Target, a glutaredoxin from the Cyanobacteriota/Melainabacteria group: MIELFMLDYCGYCQKVMEYLNIHKIPYKKIDISDKANEEALIRIGGKRQVPFIVDKEHGIEMYESKVIIEYLKTLK

Starting antibody Fv: VH: DVQLQQSGAELVRPGASVKLSCKASGYDITDVFIHWVKQTPVHGLEWIGAIHLKYGFNAYSQKFKGKATKTADKSSSTAYMELRSLTSEDSAVYYCTIEDEGNEEINYWGQGTLVTVSS VL: DIVMTQSPKSMSMSVGERVTLSCKASENILNFLSWYQQKPEQSPKLLIYGASNRATGVPDRFTGSGSATDFTLTLSSVQAEDLADYYCGQSYDLALTFGAGTKLELK

This is the structural model for those sequences.
Amino acid sequence: MIELFMLDYCGYCQKVMEYLNIHKIPYKKIDISDKANEEALIRIGGKRQVPFIVDKEHGIEMYESKVIIEYLKTLK
Amino acid sequence: DVQLQQSGAELVRPGASVKLSCKASGYDITDVFIHWVKQTPVHGLEWIGAIHLKYGFNAYSQKFKGKATKTADKSSSTAYMELRSLTSEDSAVYYCTIEDEGNEEINYWGQGTLVTVSS
Amino acid sequence: DIVMTQSPKSMSMSVGERVTLSCKASENILNFLSWYQQKPEQSPKLLIYGASNRATGVPDRFTGSGSATDFTLTLSSVQAEDLADYYCGQSYDLALTFGAGTKLELK
């Protein structure tokens, strides 16, 4: 299960979610407008930046929409 | 501002290979995409490929698979591109461009390297 | 690949005229559109990113607008130093693509 740290109004996050939805890749949205989620993002990734994904199954944690999309292509 | 210094102009014979370099002094190249772009009057600006060291991506345009090989060295902050089996169609200016760490839409361009393949 | 179509191919202008350049994408690229200026024997210089944000040091006479598939670059008053080729390029996809360019010439 992909976990996506995001904000609704973030264009980069929209790009990643669009890719996930079109390719039917299941994911959980973690909205960092919630302070606990923001703190978790910083703890896990090291900085307050979205989009950020965690894929525990494959041991992946990464920032940046282009990087994330290139990673998601490898899962098909 | 990031300064990208590319290697000097090359005059080469058909069939040879050339290795171009792009040095980003004082910039950590490990966590950004580094792109290579070819420019000719006929085809304009053409994307060759991109490399991302931290995440291990090394992507190529279909047109340049088999022609170009990209590497990068984080200790010297230098990206490389080798062009093989050169023909006159490889004569062009080659640019490296690097994405800004904080905003991937912002990019910095090297001065370009002119490659001339003489017949 | 995402095809970027620019118009016009060239135009001749007098100093002080208003110029509008067009760039169209073959598919929705949201606002991931950049404009570049290239003067003779120089590398491309980023003018606009994110469709409408001026890069550092770019004069405010340059204005980018548009979204989705239709984008414009407007020079409110052309100056002599604006003689150049202008390119749009999309960064929506990792595989960058660029328009064929518009040559801006002064009369």

The site spanned two helical stretches of the target, Gly11 to Glu18 and Ser65 to Glu70, together with strand residues Glu61 to Tyr63 and loop residues Gln49, Pro51 and Glu64. Antibody residues are labeled heavy or light and numbered sequentially along each chain; unlabeled residues belong to the target. All structures and effects on binding were computed, and none was tested experimentally. Each variant was made from, and compared with, the best design at that point, termed the template.

Heavy Glu101 to Ile with heavy Glu104 to Thr, both in CDR-H3, ranked worse than the starting template. Heavy Glu101 had only grazed Glu64, whereas the isoleucine packed against Tyr12, Glu64 and Lys66. The threonine kept contact with Tyr12 and removed a negative charge near Glu64, but gave up packing on Lys66 and a hydrogen bond to Ser65. Heavy Asn103 and heavy Glu105 also lost their hydrogen bonds to Tyr12. The new contacts may not have compensated for these polar losses, although neither substitution was isolated.

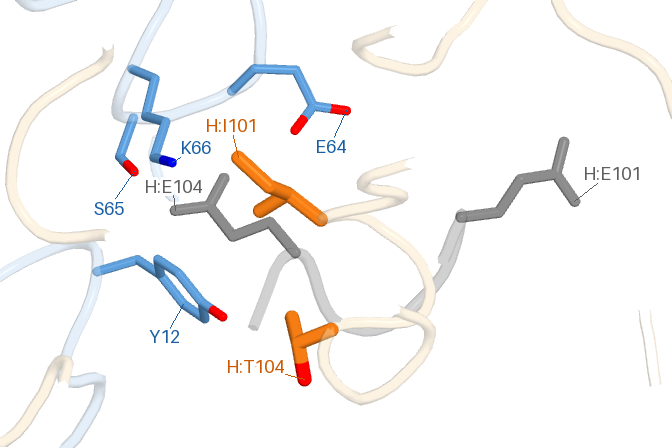
Heavy Glu101 to Ile and heavy Glu104 to Thr near Tyr12, Glu64, Ser65 and Lys66, with the old binder laid onto the new pose (old side chains gray, new ones orange, target residues blue). These views use one predicted model apiece and draw its polar contacts as dashes; the text counts only contacts that most of the models share.

In CDR-H2, heavy Tyr55 to Ile with heavy Phe57 to Asn was predicted to be severely damaging. The tyrosine had rested on Met62 and Val67 and hydrogen-bonded to the Tyr63 backbone, while the phenylalanine had covered Val67, Glu70 and Tyr71. The variant could not be placed reliably on the target, so its contacts were unknown. Removing both rings plausibly weakened the modeled hold on this largely hydrophobic patch.

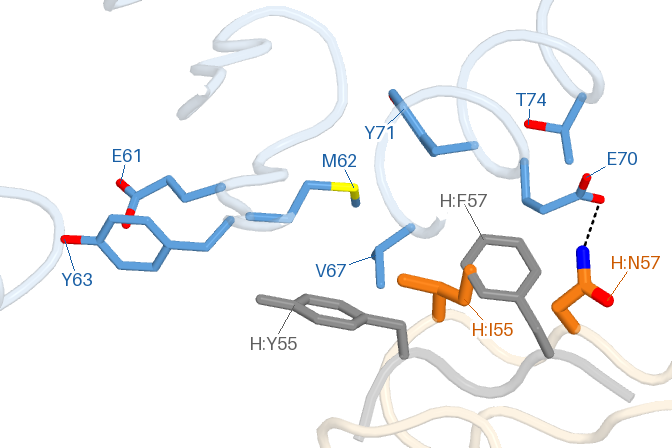
Heavy Tyr55 to Ile and heavy Phe57 to Asn, shown with Met62, Tyr63, Val67, Glu70 and Tyr71.

Heavy Glu99 to Ser in CDR-H3, paired with light Leu96 to Thr in CDR-L3, was predicted to be tolerated but offered no gain and was not kept. The glutamate had packed against Lys66 and formed a salt bridge with it, and the leucine had just reached the same lysine. Neither replacement contacted the target consistently. The salt bridge thus appeared dispensable here, perhaps because the backbone of light Ser91 gained a hydrogen bond to Lys66.

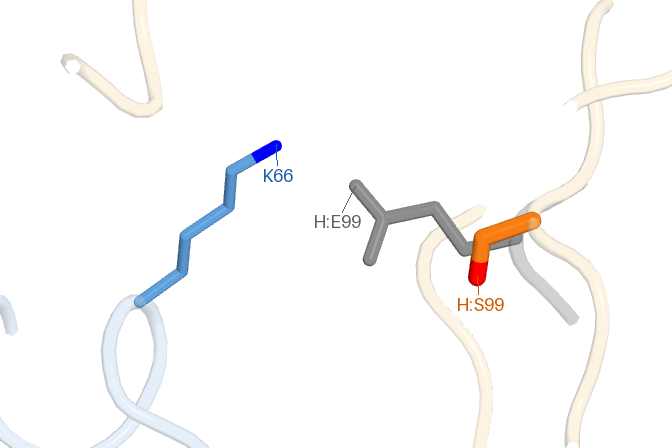
Heavy Glu99 to Ser beside Lys66.

Light Ser91 to Gly in CDR-L3 ranked about the same, leaving the template unchanged. Both residues made only marginal contact with Lys15 and Lys66, suggesting that the serine hydroxyl contributed little.

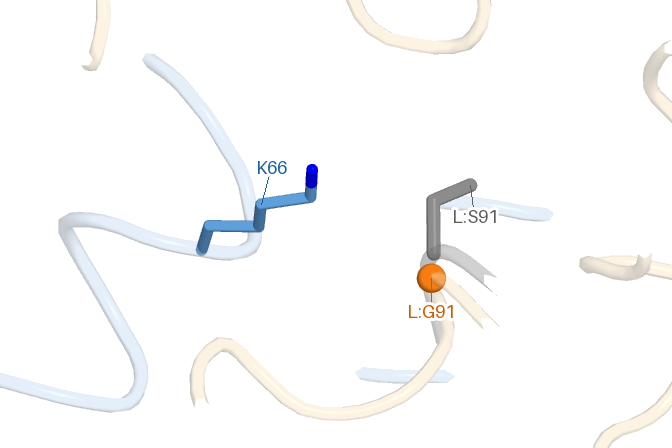
Light Ser91 to Gly near Lys66.

For heavy Phe33 to Met in CDR-H1, the predicted effect was positive, and this variant became the template. The ring had lain against Lys66 and Val67; the methionine packed against Glu64 instead, and the pose shifted. Heavy His52 moved from Val67 to Glu64, and heavy Asp31 gained a salt bridge and a backbone hydrogen bond with Lys47. Heavy Phe57 left Tyr71, and heavy Glu99 lost its salt bridge. The slimmer, more flexible side chain may have let the antibody settle more favorably.

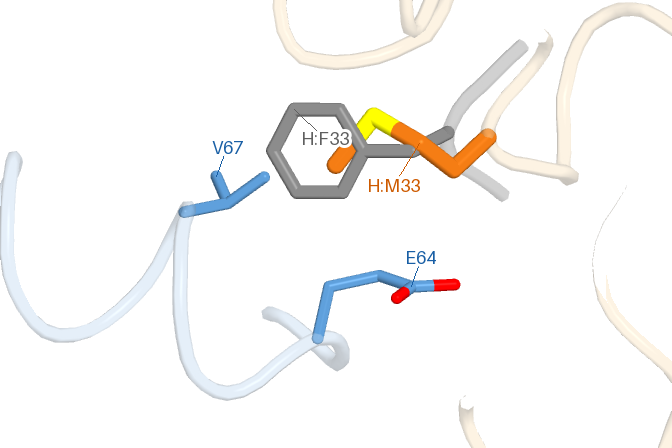
Heavy Phe33 to Met near Glu64 and Val67, with the old binder laid onto the new pose.

Heavy Asp31 to Trp, also in CDR-H1, ranked worse. Tryptophan packed against Lys47 but lacked the aspartate's salt bridge and backbone hydrogen bond to it, and heavy His52 and heavy Phe57 lost contact with Glu64 and Val67, respectively. Although heavy Glu99 and heavy Glu101 gained salt bridges, a small acid seemed to suit the position beside Lys47 better than a bulky ring.

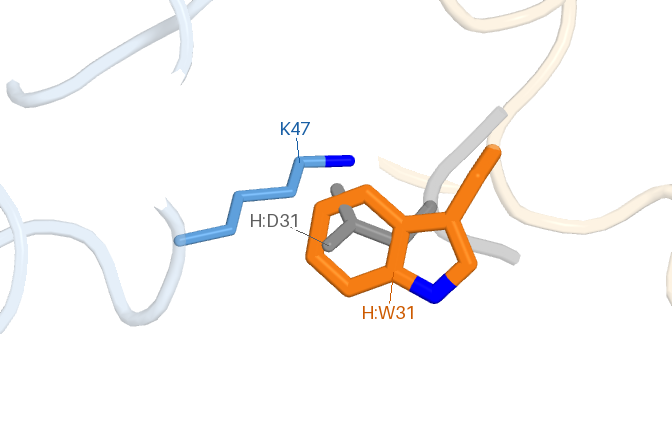
Heavy Asp31 to Trp beside Lys47.

The combination of heavy Phe57 to Leu and light Asp93 to Glu was predicted to be advantageous, and both were carried forward. In CDR-H2, leucine retained the ring's contact with Glu70 but not with Val67, to which heavy His52 returned. In CDR-L3, either acid only brushed Lys66. Heavy Glu99 recovered its salt bridge, and heavy Glu104 no longer sat near the like charge of Glu64, though heavy Asp31 now did. The benefit may have come from this rearrangement and could not be assigned to either substitution.

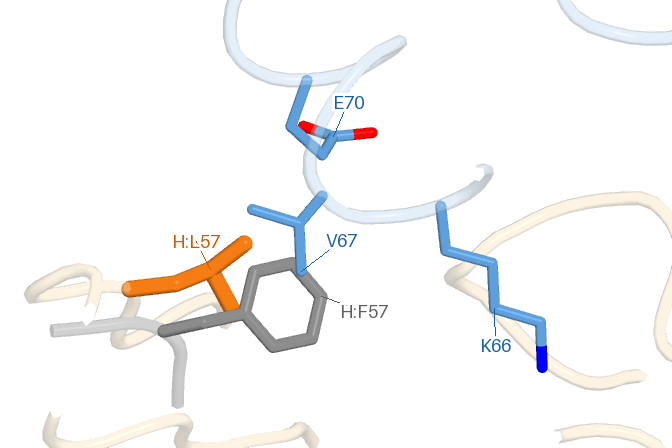
Heavy Phe57 to Leu, shown with Lys66, Val67 and Glu70.

Heavy Ile106 to Ala in CDR-H3 ranked better and was incorporated into the template. Neither residue made lasting contact with the target, so the effect was presumably indirect, with the smaller side chain allowing the loop to reposition. Consistent with this, heavy Glu99 gained packing against Lys66 and heavy Glu101 against Tyr12. Heavy Asp100 replaced heavy Asp31 near Glu64, and the salt bridge from heavy Asp31 to Lys47 disappeared.

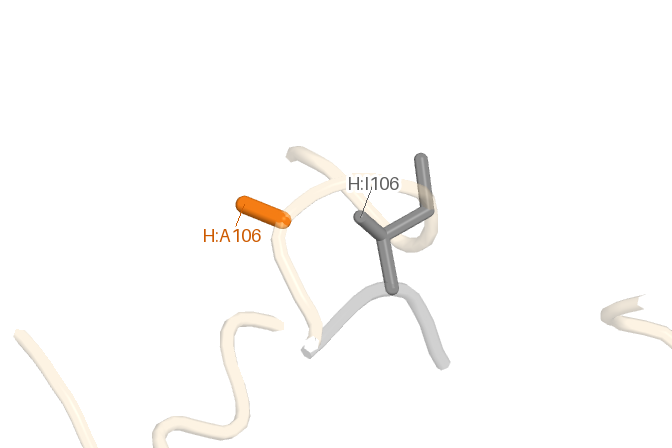
Heavy Ile106 to Ala, with the old binder laid onto the new pose and no target residue close enough to draw.

The predicted effect of light Tyr92 to Phe in CDR-L3 was neutral, and the tyrosine stayed. Removing the hydroxyl eliminated a hydrogen bond to Glu18 but preserved the packing and backbone hydrogen bond with Lys15. The bond to Glu18 therefore seemed to add little, as is common where water can satisfy the same groups.

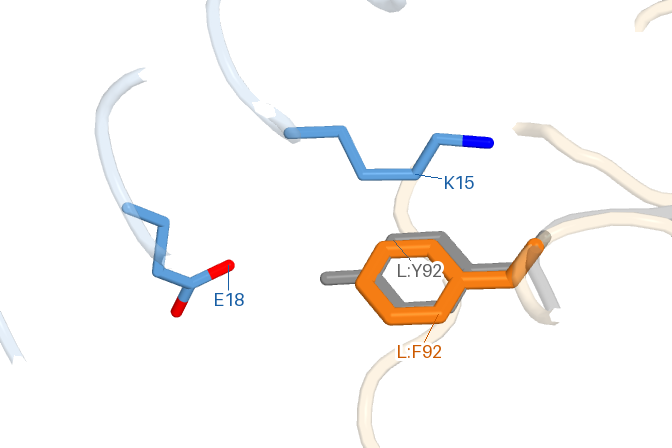
Light Tyr92 to Phe near Lys15 and Glu18.

Light Leu94 to Asp, in the same loop, was predicted to be damaging. Leucine had packed against both Lys66 and Glu70. Aspartate kept only the Glu70 contact and brought a negative charge close to that carboxylate. Repulsion and lost nonpolar contact were both plausible causes.

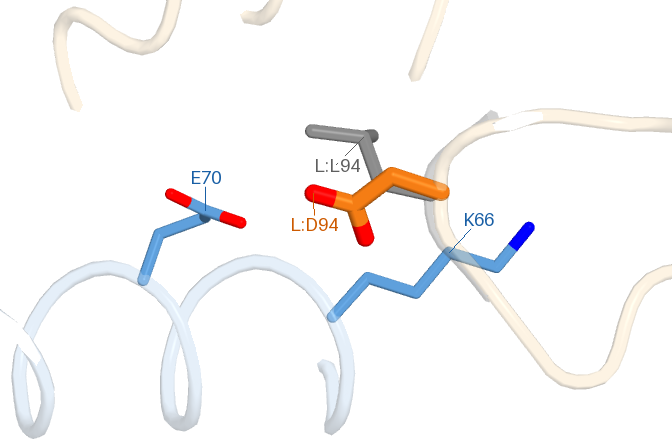
Light Leu94 to Asp beside Lys66 and Glu70.

Light Leu94 to Trp also ranked worse. The indole preserved packing against Lys66 and Glu70 and added a hydrogen bond to the Lys66 backbone, so the local contacts did not explain the result. Heavy Glu101, however, lost its backbone hydrogen bond to Glu64, hinting that the added bulk disturbed the fit elsewhere.

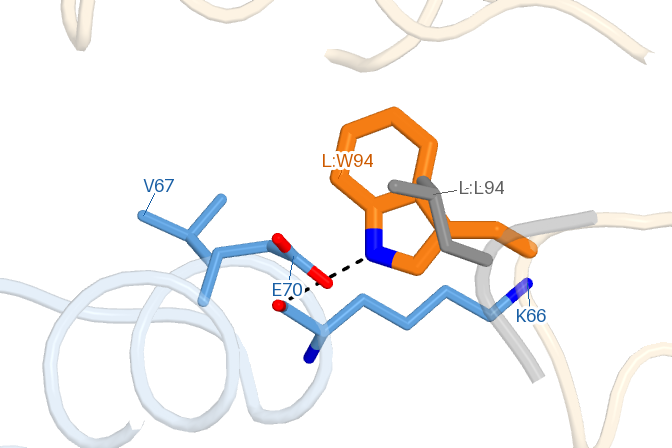
Light Leu94 to Trp, shown with Lys66, Val67 and Glu70.

For heavy Glu101 to Arg, the predicted effect was strongly negative. Initially peripheral, this glutamate had become central in the template: it packed against Tyr12, Glu64 and Ser65, bonded through its backbone to Glu64, and hydrogen-bonded to Ser65 and the backbones of Ser65 and Lys66. A carboxylate suits such a position at the start of a helix, where backbone amides need partners. Arginine retained only packing against Glu64 and placed a positive charge near Lys47. Loss of the network probably outweighed any relief from removing an acid beside Glu64.

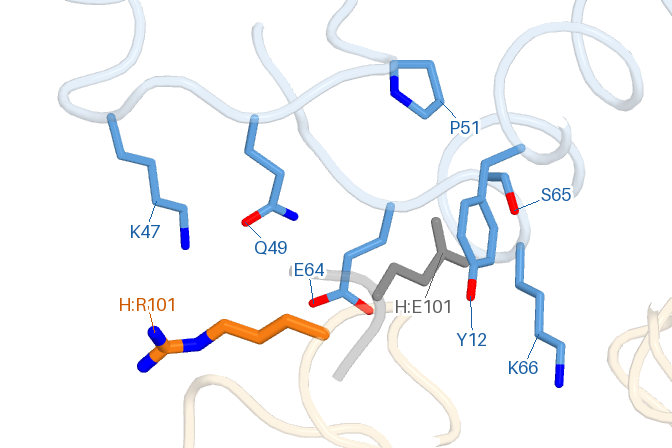
Heavy Glu101 to Arg among Tyr12, Lys47, Glu64, Ser65 and Lys66.

Heavy Tyr55 to Arg ranked worse. Arginine still lay against Met62 and Val67, but hydrogen-bonded to the backbone of Glu61 rather than Tyr63, and heavy Glu101 lost its backbone bond to Glu64. A flexible donor reaching elsewhere on the strand was apparently no substitute for the rigidly held hydroxyl.

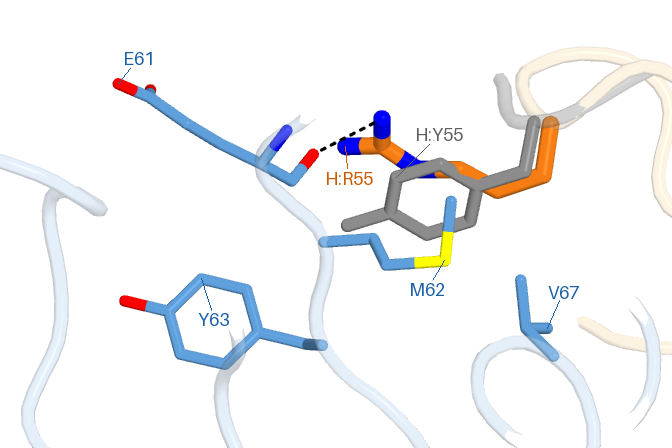
Heavy Tyr55 to Arg near Glu61, Met62, Tyr63 and Val67.

Heavy Tyr55 to Ile, now made alone, ranked far worse. Isoleucine touched Met62, Val67 and Glu70, but its side chain could not hydrogen-bond to the strand, and heavy Leu57 lost the contact with Val67 that it had acquired in the template. Hydrophobic contact alone seemed insufficient, and this substitution may have accounted for much of the earlier decline when paired with heavy Phe57 to Asn.

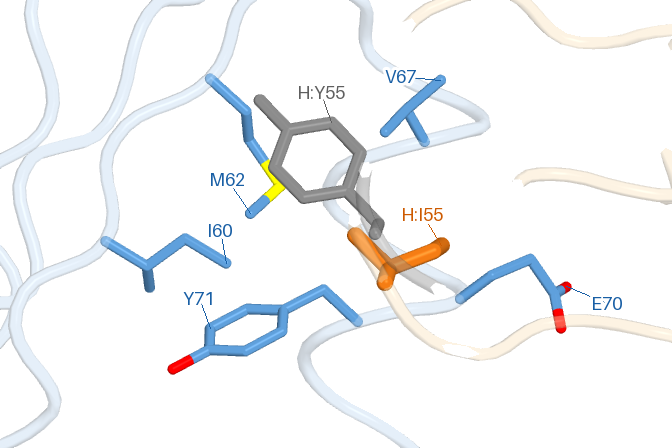
Heavy Tyr55 to Ile near Met62, Val67 and Glu70, with the old binder laid onto the new pose.

Heavy Tyr55 to Trp with heavy Glu99 to Asp was predicted to be damaging. Tryptophan covered Glu61, Met62 and Val67 without bonding to Tyr63, and heavy Leu57 again left Val67. The shorter acid kept the Lys66 salt bridge but lost its packing there and sat near the negative charge of Glu64. Either substitution could have been responsible, although the missing Tyr63 bond matched the single substitutions at heavy position 55.

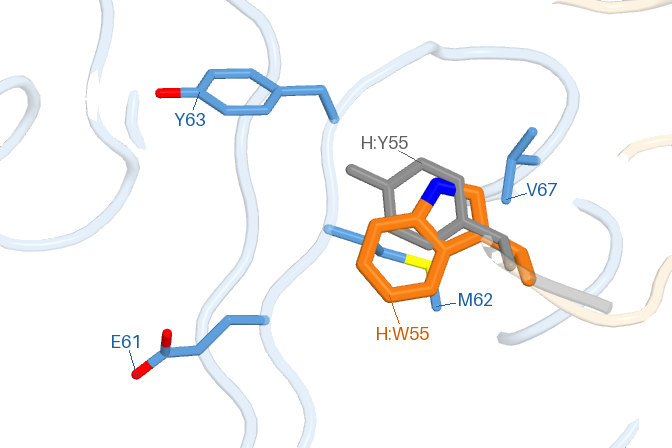
Heavy Tyr55 to Trp, shown with Glu61, Met62, Tyr63 and Val67.

Light Ala95 to Pro in CDR-L3 had a negative predicted effect. Neither residue engaged the target steadily, yet light Glu93 lost a backbone hydrogen bond to Lys66, light Phe32 lost packing against Lys15, and heavy Glu99 lost packing against Lys66. Proline restricts the backbone and may have reshaped the loop at a cost that new heavy-chain contacts did not offset.

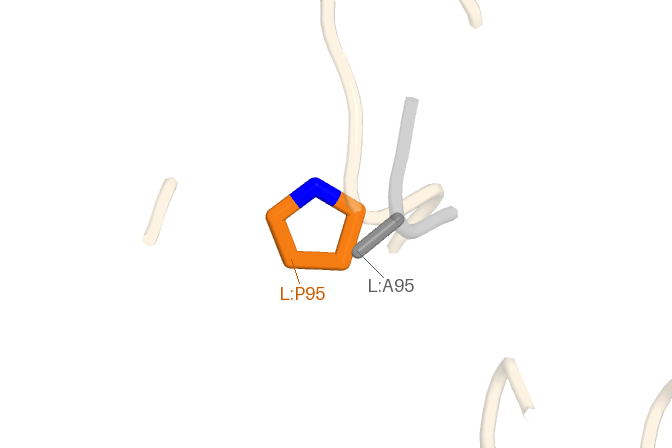
Light Ala95 to Pro, with no target residue close enough to draw.

Heavy Glu104 to Pro with light Glu93 to Leu was predicted to be tolerated, ranking about level with the template, which was retained. Proline gave up the glutamate's hydrogen bond to Tyr12 and scarcely reached that ring. Light position 93 bonded to Lys66 through its backbone, an interaction that leucine preserved. Neither acidic side chain appeared essential in this template.

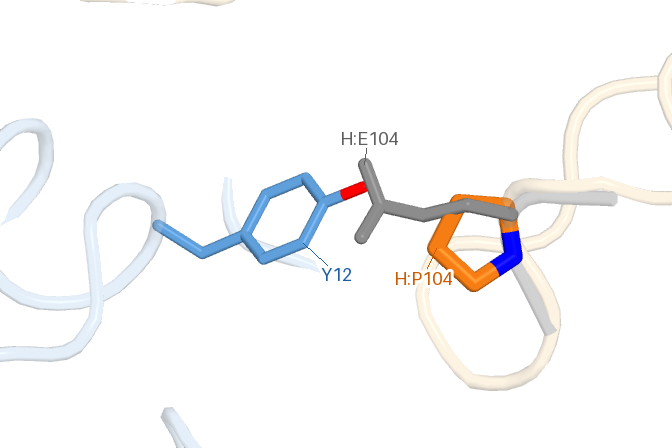
Heavy Glu104 to Pro beside Tyr12.

The best design overall carried heavy Phe33 to Met, heavy Phe57 to Leu, heavy Ile106 to Ala and light Asp93 to Glu. It ranked far better than the starting antibody, and its interface was modeled with confidence.

Final sequence: VH: DVQLQQSGAELVRPGASVKLSCKASGYDITDVMIHWVKQTPVHGLEWIGAIHLKYGLNAYSQKFKGKATKTADKSSSTAYMELRSLTSEDSAVYYCTIEDEGNEEANYWGQGTLVTVSS VL: DIVMTQSPKSMSMSVGERVTLSCKASENILNFLSWYQQKPEQSPKLLIYGASNRATGVPDRFTGSGSATDFTLTLSSVQAEDLADYYCGQSYELALTFGAGTKLELK

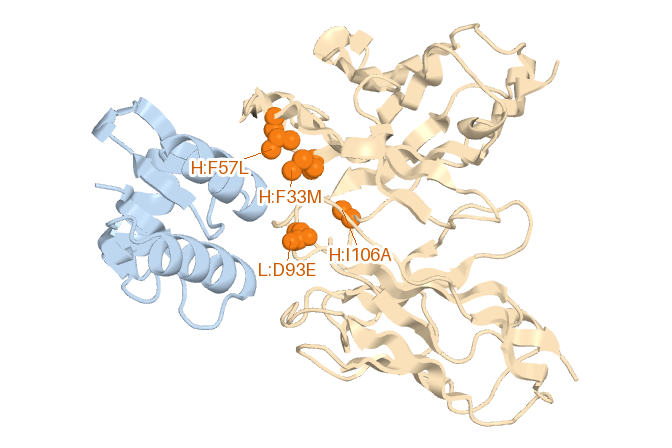
The final complex, with the target pale blue, the antibody pale orange and side chains that differ from the start shown as orange spheres.

Taken together, the predictions favored a binder that hydrogen-bonded to the target backbone between Tyr63 and Lys66 and packed closely around it. The main positions were heavy 55, where tyrosine covered Met62 and Val67 while bonding to Tyr63, and heavy 101, where glutamate engaged Ser65 and Lys66. A medium-sized nonpolar side chain suited light 94 beside Lys66 and Glu70, and heavy Leu57 played a similar part over Val67 and Glu70, though its benefit was never isolated. Aromatic rings at light 32 and light 92 covered Lys15, the latter with or without a hydroxyl. Methionine at heavy 33 and alanine at heavy 106 were preferred to their larger predecessors, probably through changes in fit. The predictions argued against replacing heavy Tyr55, and against arginine at heavy 101, aspartate or tryptophan at light 94, tryptophan at heavy 31 and proline at light 95.